A minibinder against the phage tail assembly chaperone TAC

The binder covered a surface of the phage tail assembly chaperone protein (TAC) made of several helices and their neighbouring loops. It met this surface mainly with its first two helices and its second strand.

Target sequence: MADVTGALHHDFGGKTYTLRLTLGGISKLQGKYGNDLGGLLDGGIEGVPPFGMMIDIIAAALEKGERISADDAADLADDMLTADRSIMEKVMKAAFPDQVGNAQAPKAKT

Starting binder, 89 residues: SPSYYEVEFYDAVGGEPRRMRIPAAASKLMIVIFIMAIAFSMPEKGRRELLRRSREVYDRYKRGELSAEEFKERLLEVLRDMFRLREVR

This is the structural model for those sequences.
């Protein structure tokens, strides 16, 4: 059975962690960031990445995947992001997997 | 209409092109999250330009010049202008 949960299995510090970004985790971020997305995009202007939001995303994925406290998830997310900037891409790709070889829409009936 | 948009971008000098698929149904926040994921996988110059262009679109939206759907479409246009973007059914 294909894994449709959208989990990333990420090696860090000699352990393999499960990161699962869900609609519920994203929904929590909507309340915090949904009214001021400009601050998230300022990193290109000021040269400072919006690490706070990125940490929140990774931490939300860790809470779901590892079933740990919010504080522990935030600390771990901070460390993971610092070590691997591409972790955001990996989490997003896992959560919204590529189905290139599997056409969902059927052809018109013959 | 497409199921998703595929963006092809580069993460380093001399690196292999990378691909990311953005659901066509993605919300405003989701599109911004995807843009950040792409931006912070790129060298600084490309990252700054992507975020600068995206911020210009957001400022128009915040001023009430764009609907939420128009904001999404303009962010996809930024990706199309900077990278290779195709629609996937």
């Amino acid at each position: 059975m294909a894994d449709v949960t959208g989990a990333l299995h990420h090696d860090f510090g000699g352990k393999t962690y499960t990161l699962r970004l869900t609609l519920g985790g994203i929904s929590k971020l909507q309340g915090k960031y949904g009214n001021d997305l400009g601050g998230l995009l300022d990193g290109g202007i000021e040269g400072v990445p919006p690490f706070g939001m990125m940490i929140d995303i990774i931490a939300a994925a860790l809470e779901k995947g590892e079933r740990i406290s919010a504080d522990d998830a935030a600390d771990l997310a901070d460390d993971m992001l610092t070590a691997d900037r591409s972790i955001m891409e990996k989490v997003m790709k896992a959560a919204f997997p590529d189905q290139v070889g599997n056409a969902q829409a059927p052809k018109a009936k013959t | 209409s497409p199921s998703y948009y595929e963006v092809e971008f580069y993460d380093a000098v001399g690196g292999e092109p990378r691909r990311m698929r953005i659901p066509a149904a993605a919300s405003k926040l989701m599109i911004v999250i995807f843009i950040m994921a792409i931006a912070f996988s790129m060298p600084e110059k490309g990252r700054r330009e992507l975020l600068r262009r995206s911020r210009e679109v957001y400022d128009r939206y915040k001023r009430g010049e764009l609907s939420a759907e128009e904001f999404k479409e303009r962010l996809l246009e930024v990706l199309r202008d900077m990278f290779r973007l195709r629609e996937v059914r």

All structures and binding effects here came from structure prediction and are presumably fair estimates, but none was measured. A script chose the mutations, and each candidate was built on and compared with the best design so far.

For the M20L candidate, predicted binding improved, and the mutation was kept. On strand 2, methionine had touched only target E89, whereas leucine also reached target M92 and K93. Its branched shape probably fitted better among the nonpolar parts of those side chains.

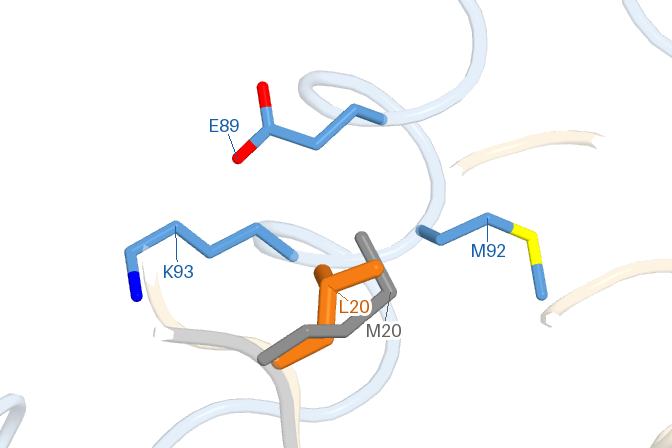
M20L beside target E89, M92 and K93, with the old side chain gray, the new one orange and target residues blue. Each close-up shows one of several predicted models, with close polar atoms joined by dashes; the discussion ignores those that don't recur across predictions.

The predicted consequence of R21E was roughly preserved binding, and it was not adopted. This strand 2 arginine had rested against target D98, while glutamate only grazed target K93 in a shifted pose. A positive charge here seemed dispensable.

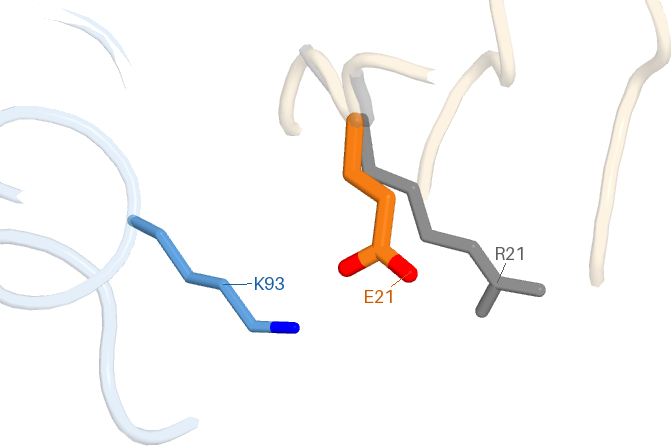
R21E near target K93, with the old binder laid onto the new pose.

Modelling F40V, S41D and R55V suggested poorer binding. In helix 1, valine gave up most of phenylalanine's contact with target P49, P50 and M54, and aspartate made no steady contact, possibly repelled by target E89. In helix 2, V55 lost arginine's salt bridge to target D42 and hydrogen bond to the target G38 backbone.

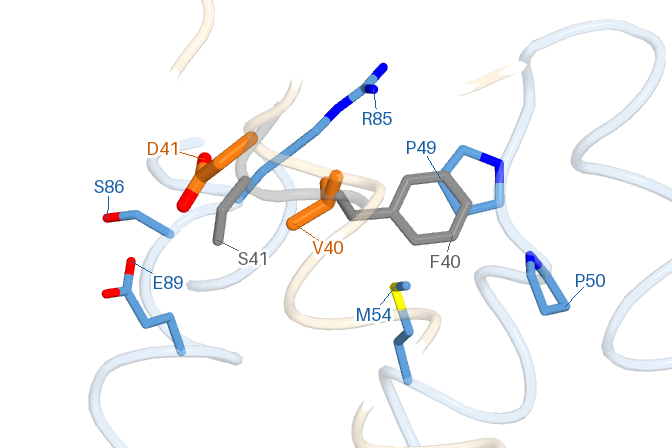
F40V and S41D with target P49, P50, M54, R85, S86 and E89.

In silico, the affinity of the R55N, Y58E and R89Y candidate fell sharply, and no reliable complex emerged. Binder R89, in a loop, had lacked steady contact, but R55 and Y58 had hydrogen-bonded to the backbone of target G38 and L37 respectively. Shortening both helix 2 side chains plausibly removed an anchor.

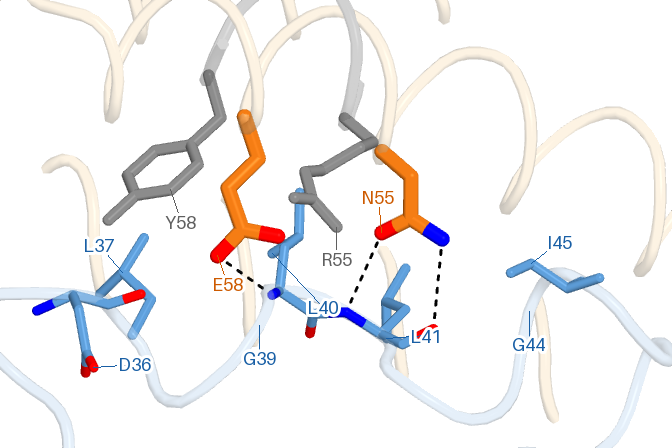
Y58E and R55N near target D36, L37, L40 and L41.

R21W, F40M and S41T brought a large predicted improvement, and all were carried forward. Tryptophan lay against target Q99 as well as D98. Methionine kept target P49 and M54 while trading P50 for V48 and R85, and threonine settled against target S86 and E89, which serine had only brushed. Closer nonpolar contact may have helped, though no mutation could be credited alone.

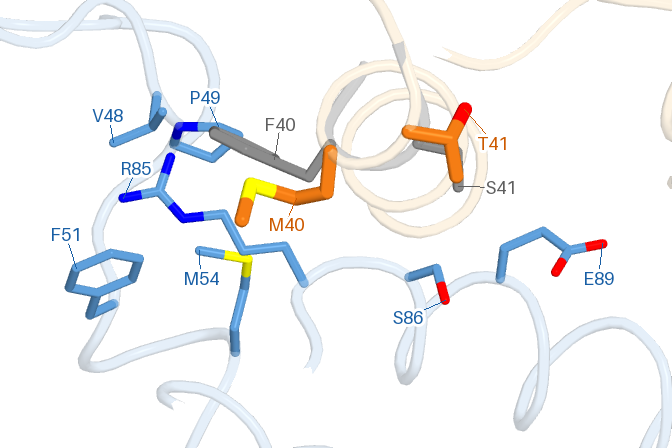
F40M and S41T with target V48, P49, M54, R85, S86 and E89.

For the L29I, V32A and S54T candidate, predicted binding deteriorated greatly. In helix 1, I29 lost target L37, and A32 lost target L40 and L41. In helix 2, T54 no longer held target L41, and the pose shifted. Together these mutations probably loosened the fit around the target's leucines.

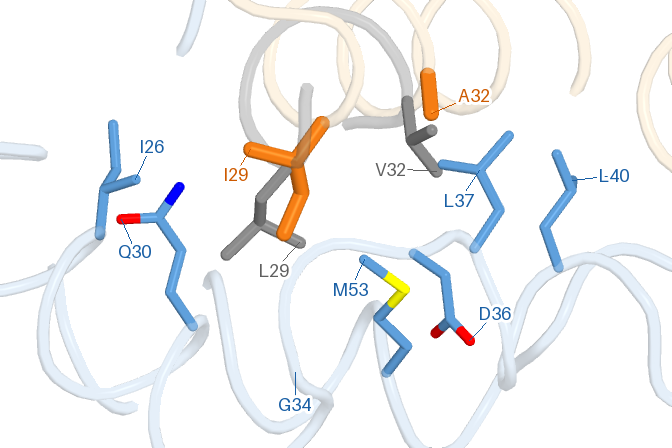
L29I and V32A near target I26, Q30, L37 and L40.

The computed consequence of I33L, F34M and V88L was much weaker binding. In helix 1, L33 gained target L37 and M88 but lost M53, while M34 lacked phenylalanine's contact with target F96. Binder position 88, on strand 3, had hardly been involved. The pose moved, perhaps because the aromatic pairing was gone.

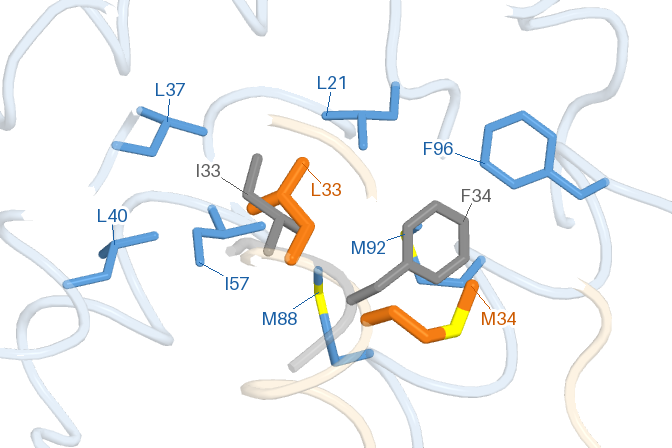
I33L and F34M with target L37, I57, M88, M92 and F96.

Modelling Y4W, W21R and R47M pointed to poorer binding. On strand 1, W4 touched target F96 instead of Q99, and R21 also let go of that glutamine. In helix 2, M47 removed a like charge near target R85 but lost a hydrogen bond to the target G47 backbone. The losses apparently outweighed any electrostatic relief.

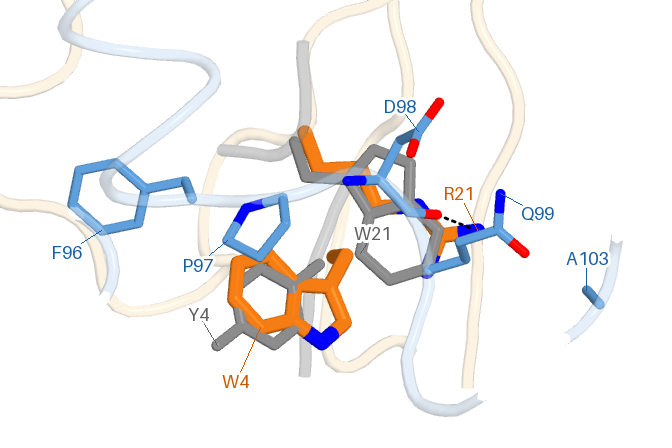
W21R and Y4W near target F96, P97, D98 and Q99.

In silico, the V32L candidate's affinity declined relative to the best design so far. Valine had met target L37, L40 and L41, but leucine kept only L41, and binder T41 came away from target S86 and E89. With these neighbours, the larger side chain may have unsettled helix 1.

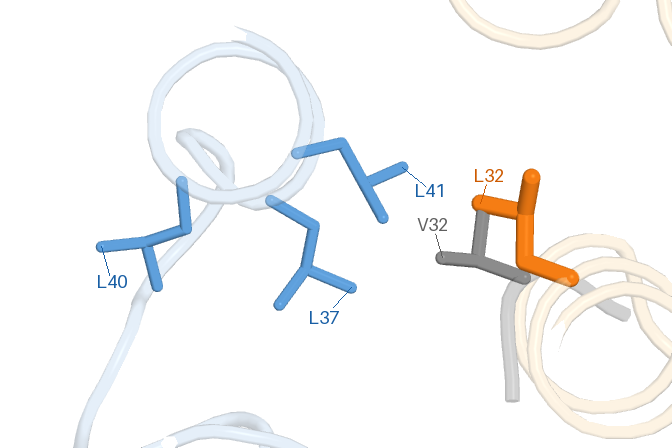
V32L with target L37, L40 and L41.

E16R, V32L and I33M gave a predicted improvement, and all were kept. Binder position 16, in a loop, made no steady contact either way. L32 now held target L37, L40 and L41, while M33 kept target I57 and M92 and exchanged M53 for L21 and M88. Since V32L had done worse alone, flexible methionine next door may have let it fit, although E16R could also have contributed.

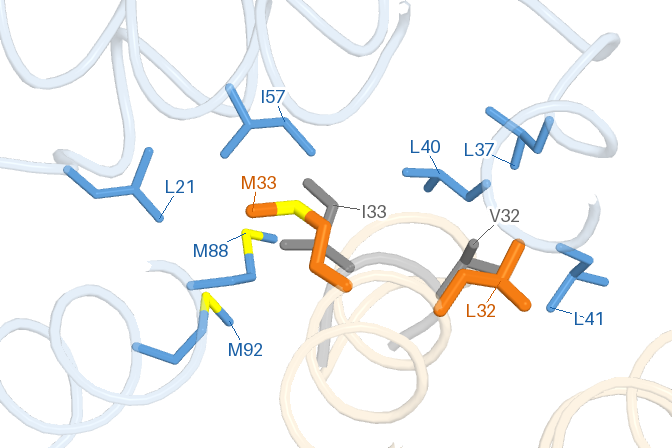
I33M and V32L with target L21, L37, L40, L41, I57, M88 and M92.

For the R19Q, L20A and R55L candidate, predicted binding deteriorated severely, with no dependable pose. Binder R19 had hydrogen-bonded to target K93 through its backbone, which glutamine could in principle also do. Likelier causes were alanine's short reach toward target M92 and leucine's inability to pair with target D42.

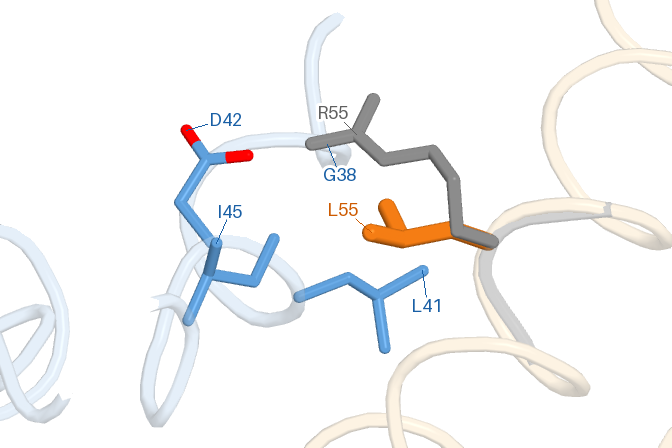
R55L laid onto the earlier pose, near target G38, L41, D42 and I45.

The predicted consequence of G14L was greatly weakened binding. Neither side chain in this binder loop held the target, so direct contacts did not explain the result. Glycine permits backbone angles that leucine disfavors, and the loop may have needed them.

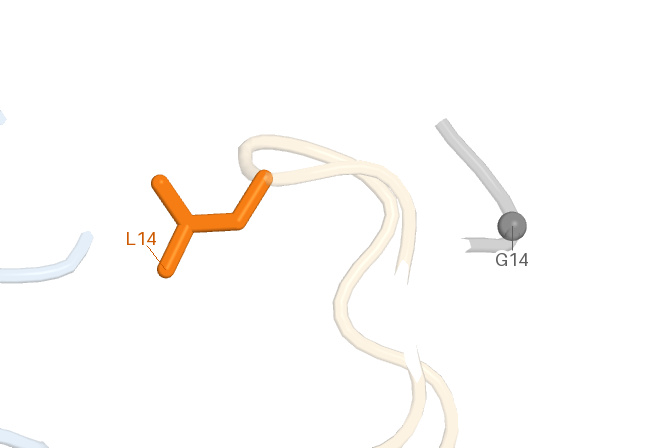
G14L, with the old binder laid onto the new pose and no target residue close enough to draw.

Modelling M33Q, R48L and R55H suggested far poorer binding, and the binder could not be placed reliably. Glutamine put a polar group where methionine had sat among target L21, I57, M88 and M92. Histidine, shorter and mostly neutral, was a doubtful partner for target D42. Binder R48, in helix 2, had only skimmed the target's loop from G44 to G47.

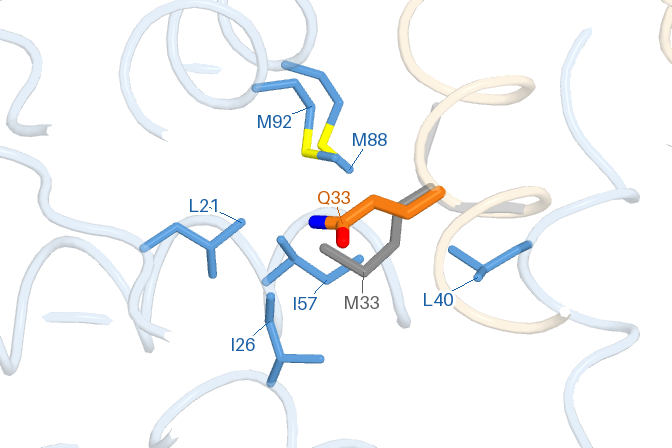
M33Q laid onto the earlier pose, near target L21, I57, M88 and M92.

In silico, the Y61L candidate's affinity was on par with the best design so far, which stayed in place. This helix 2 tyrosine had only brushed target N35, and leucine made no steady contact, so the position appeared peripheral.

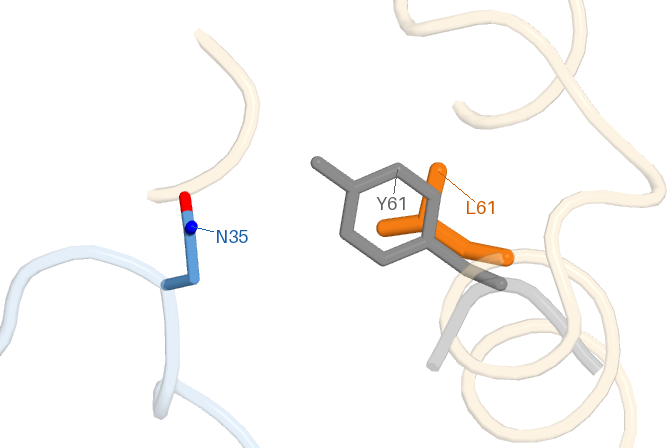
Y61L beside target N35.

L20Y, W21K and R55T produced a large predicted regression. Tyrosine hydrogen-bonded to target E89 but lost M92 and K93, K21 formed a backbone hydrogen bond with target Q99, and T55 lost target G38 and D42. The pose shifted, drawing strand 2 toward target Q99 to G101. The new hydrogen bonds seemingly did not make up for the old fit.

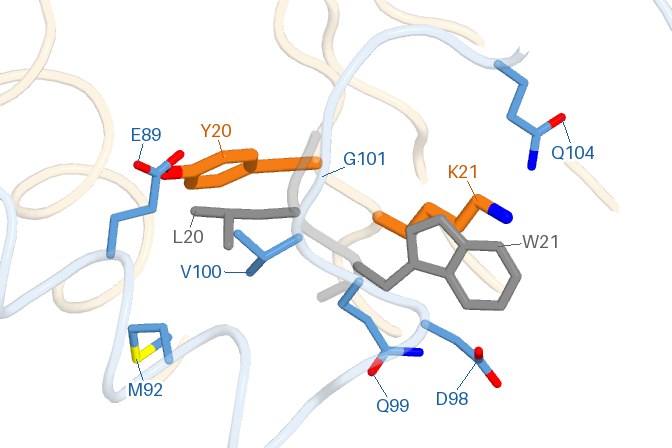
L20Y and W21K with target E89, M92, D98, Q99 and V100.

For the L20M, M33I and M40F candidate, predicted binding deteriorated markedly. All were returns to starting residues. M20 lost target M92 and K93, and I33 lost target L21, I57 and M88 while gaining I26. F40 gained target P49, P50 and F51 at the expense of R85, so on balance the hydrophobic centre was probably less well filled.

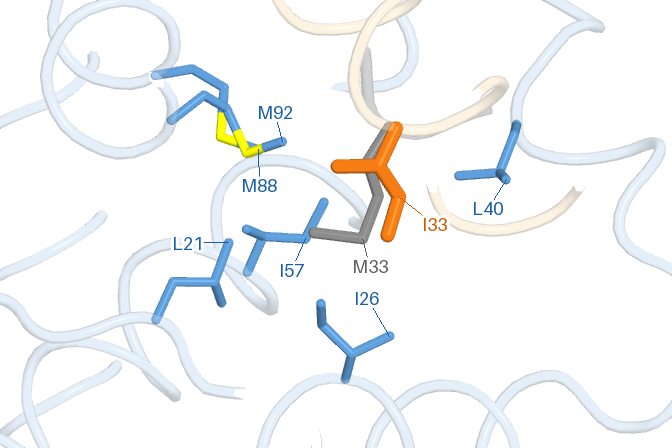
M33I near target L21, I26, I57, M88 and M92.

The computed consequence of P23I, L29Y and S54A was much weaker binding, without a trustworthy complex. Binder P23, on strand 2, had rested on target F96, and binder S54 on target L41. Tyrosine may have been too bulky for the place binder L29 had occupied against target L29, Q30 and L37.

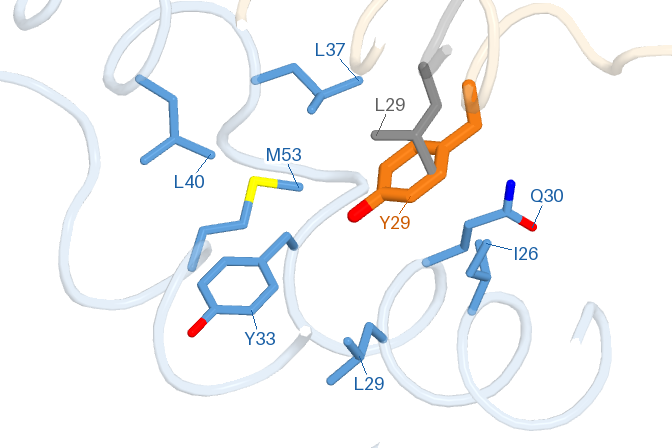
L29Y laid onto the earlier pose, near target I26, L29, Q30 and L37.

Modelling L29E indicated far poorer binding. Glutamate kept target L37, lost target L29 and Q30, and lay against target D36. A negative charge among leucines and beside an aspartate was probably costly, and binder R55 also lost its hydrogen bond to target G38.

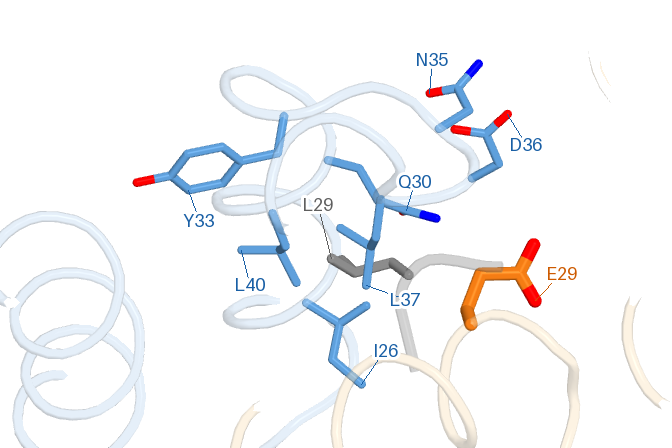
L29E with target Q30, D36, L37 and L40.

In silico, the affinity of the L20S, S54A and Y58N candidate dropped steeply. S20 barely reached target E89, while A54 still touched target L41. N58 kept that leucine too, but lost tyrosine's hydrogen bonds to the backbone of target N35, L37 and G38. The pose shifted, plausibly because both strand 2 and helix 2 had lost support.

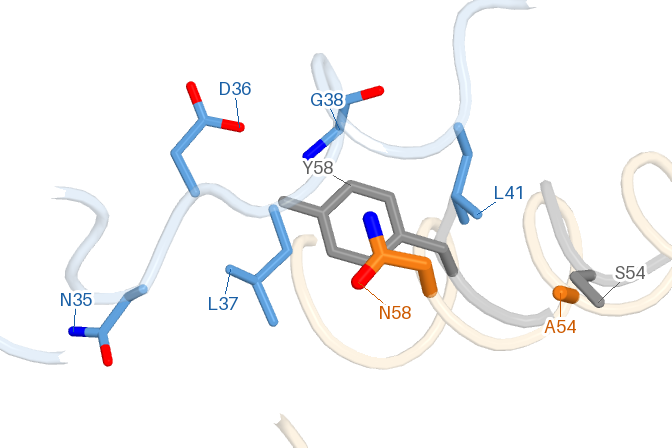
Y58N and S54A near target N35, D36, L37, G38 and L41.

The best design overall was the E16R, V32L and I33M candidate, which had inherited M20L, R21W, F40M and S41T. It was predicted to bind far better than the start, with a confidently modelled interface.

Final binder: SPSYYEVEFYDAVGGRPRRLWIPAAASKLMILMFIMAIAMTMPEKGRRELLRRSREVYDRYKRGELSAEEFKERLLEVLRDMFRLREVR

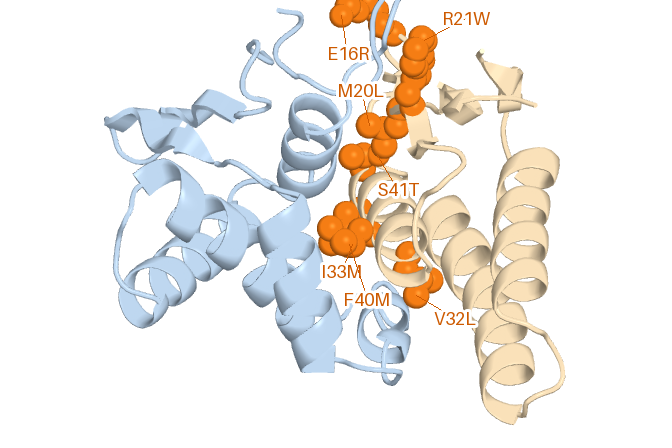
The final complex, with the target pale blue, the binder pale orange and side chains that differ from the start as orange spheres.

The predictions favored a hydrophobic binder helix 1: L29 and L32 against the patch around target L37, M33 reaching target L21, I57, M88 and M92, and aromatic F34 against target F96. Binder M40 and T41 extended this face to target M54, R85, S86 and E89. On strand 2, they favored leucine at position 20 against target E89, M92 and K93, with tryptophan at 21 along target D98 and Q99. On helix 2, they favored long hydrogen-bond donors, with R55 pairing with target D42 and both R55 and Y58 holding the target backbone around G38.

The predictions disfavored a negative charge at binder position 29, leucine in place of the loop glycine at 14, and V32L on its own. Small or polar side chains at 20, polar ones at 33 and every replacement tried at 55 or 58 also fared badly, although only in combinations, so their separate effects remained uncertain.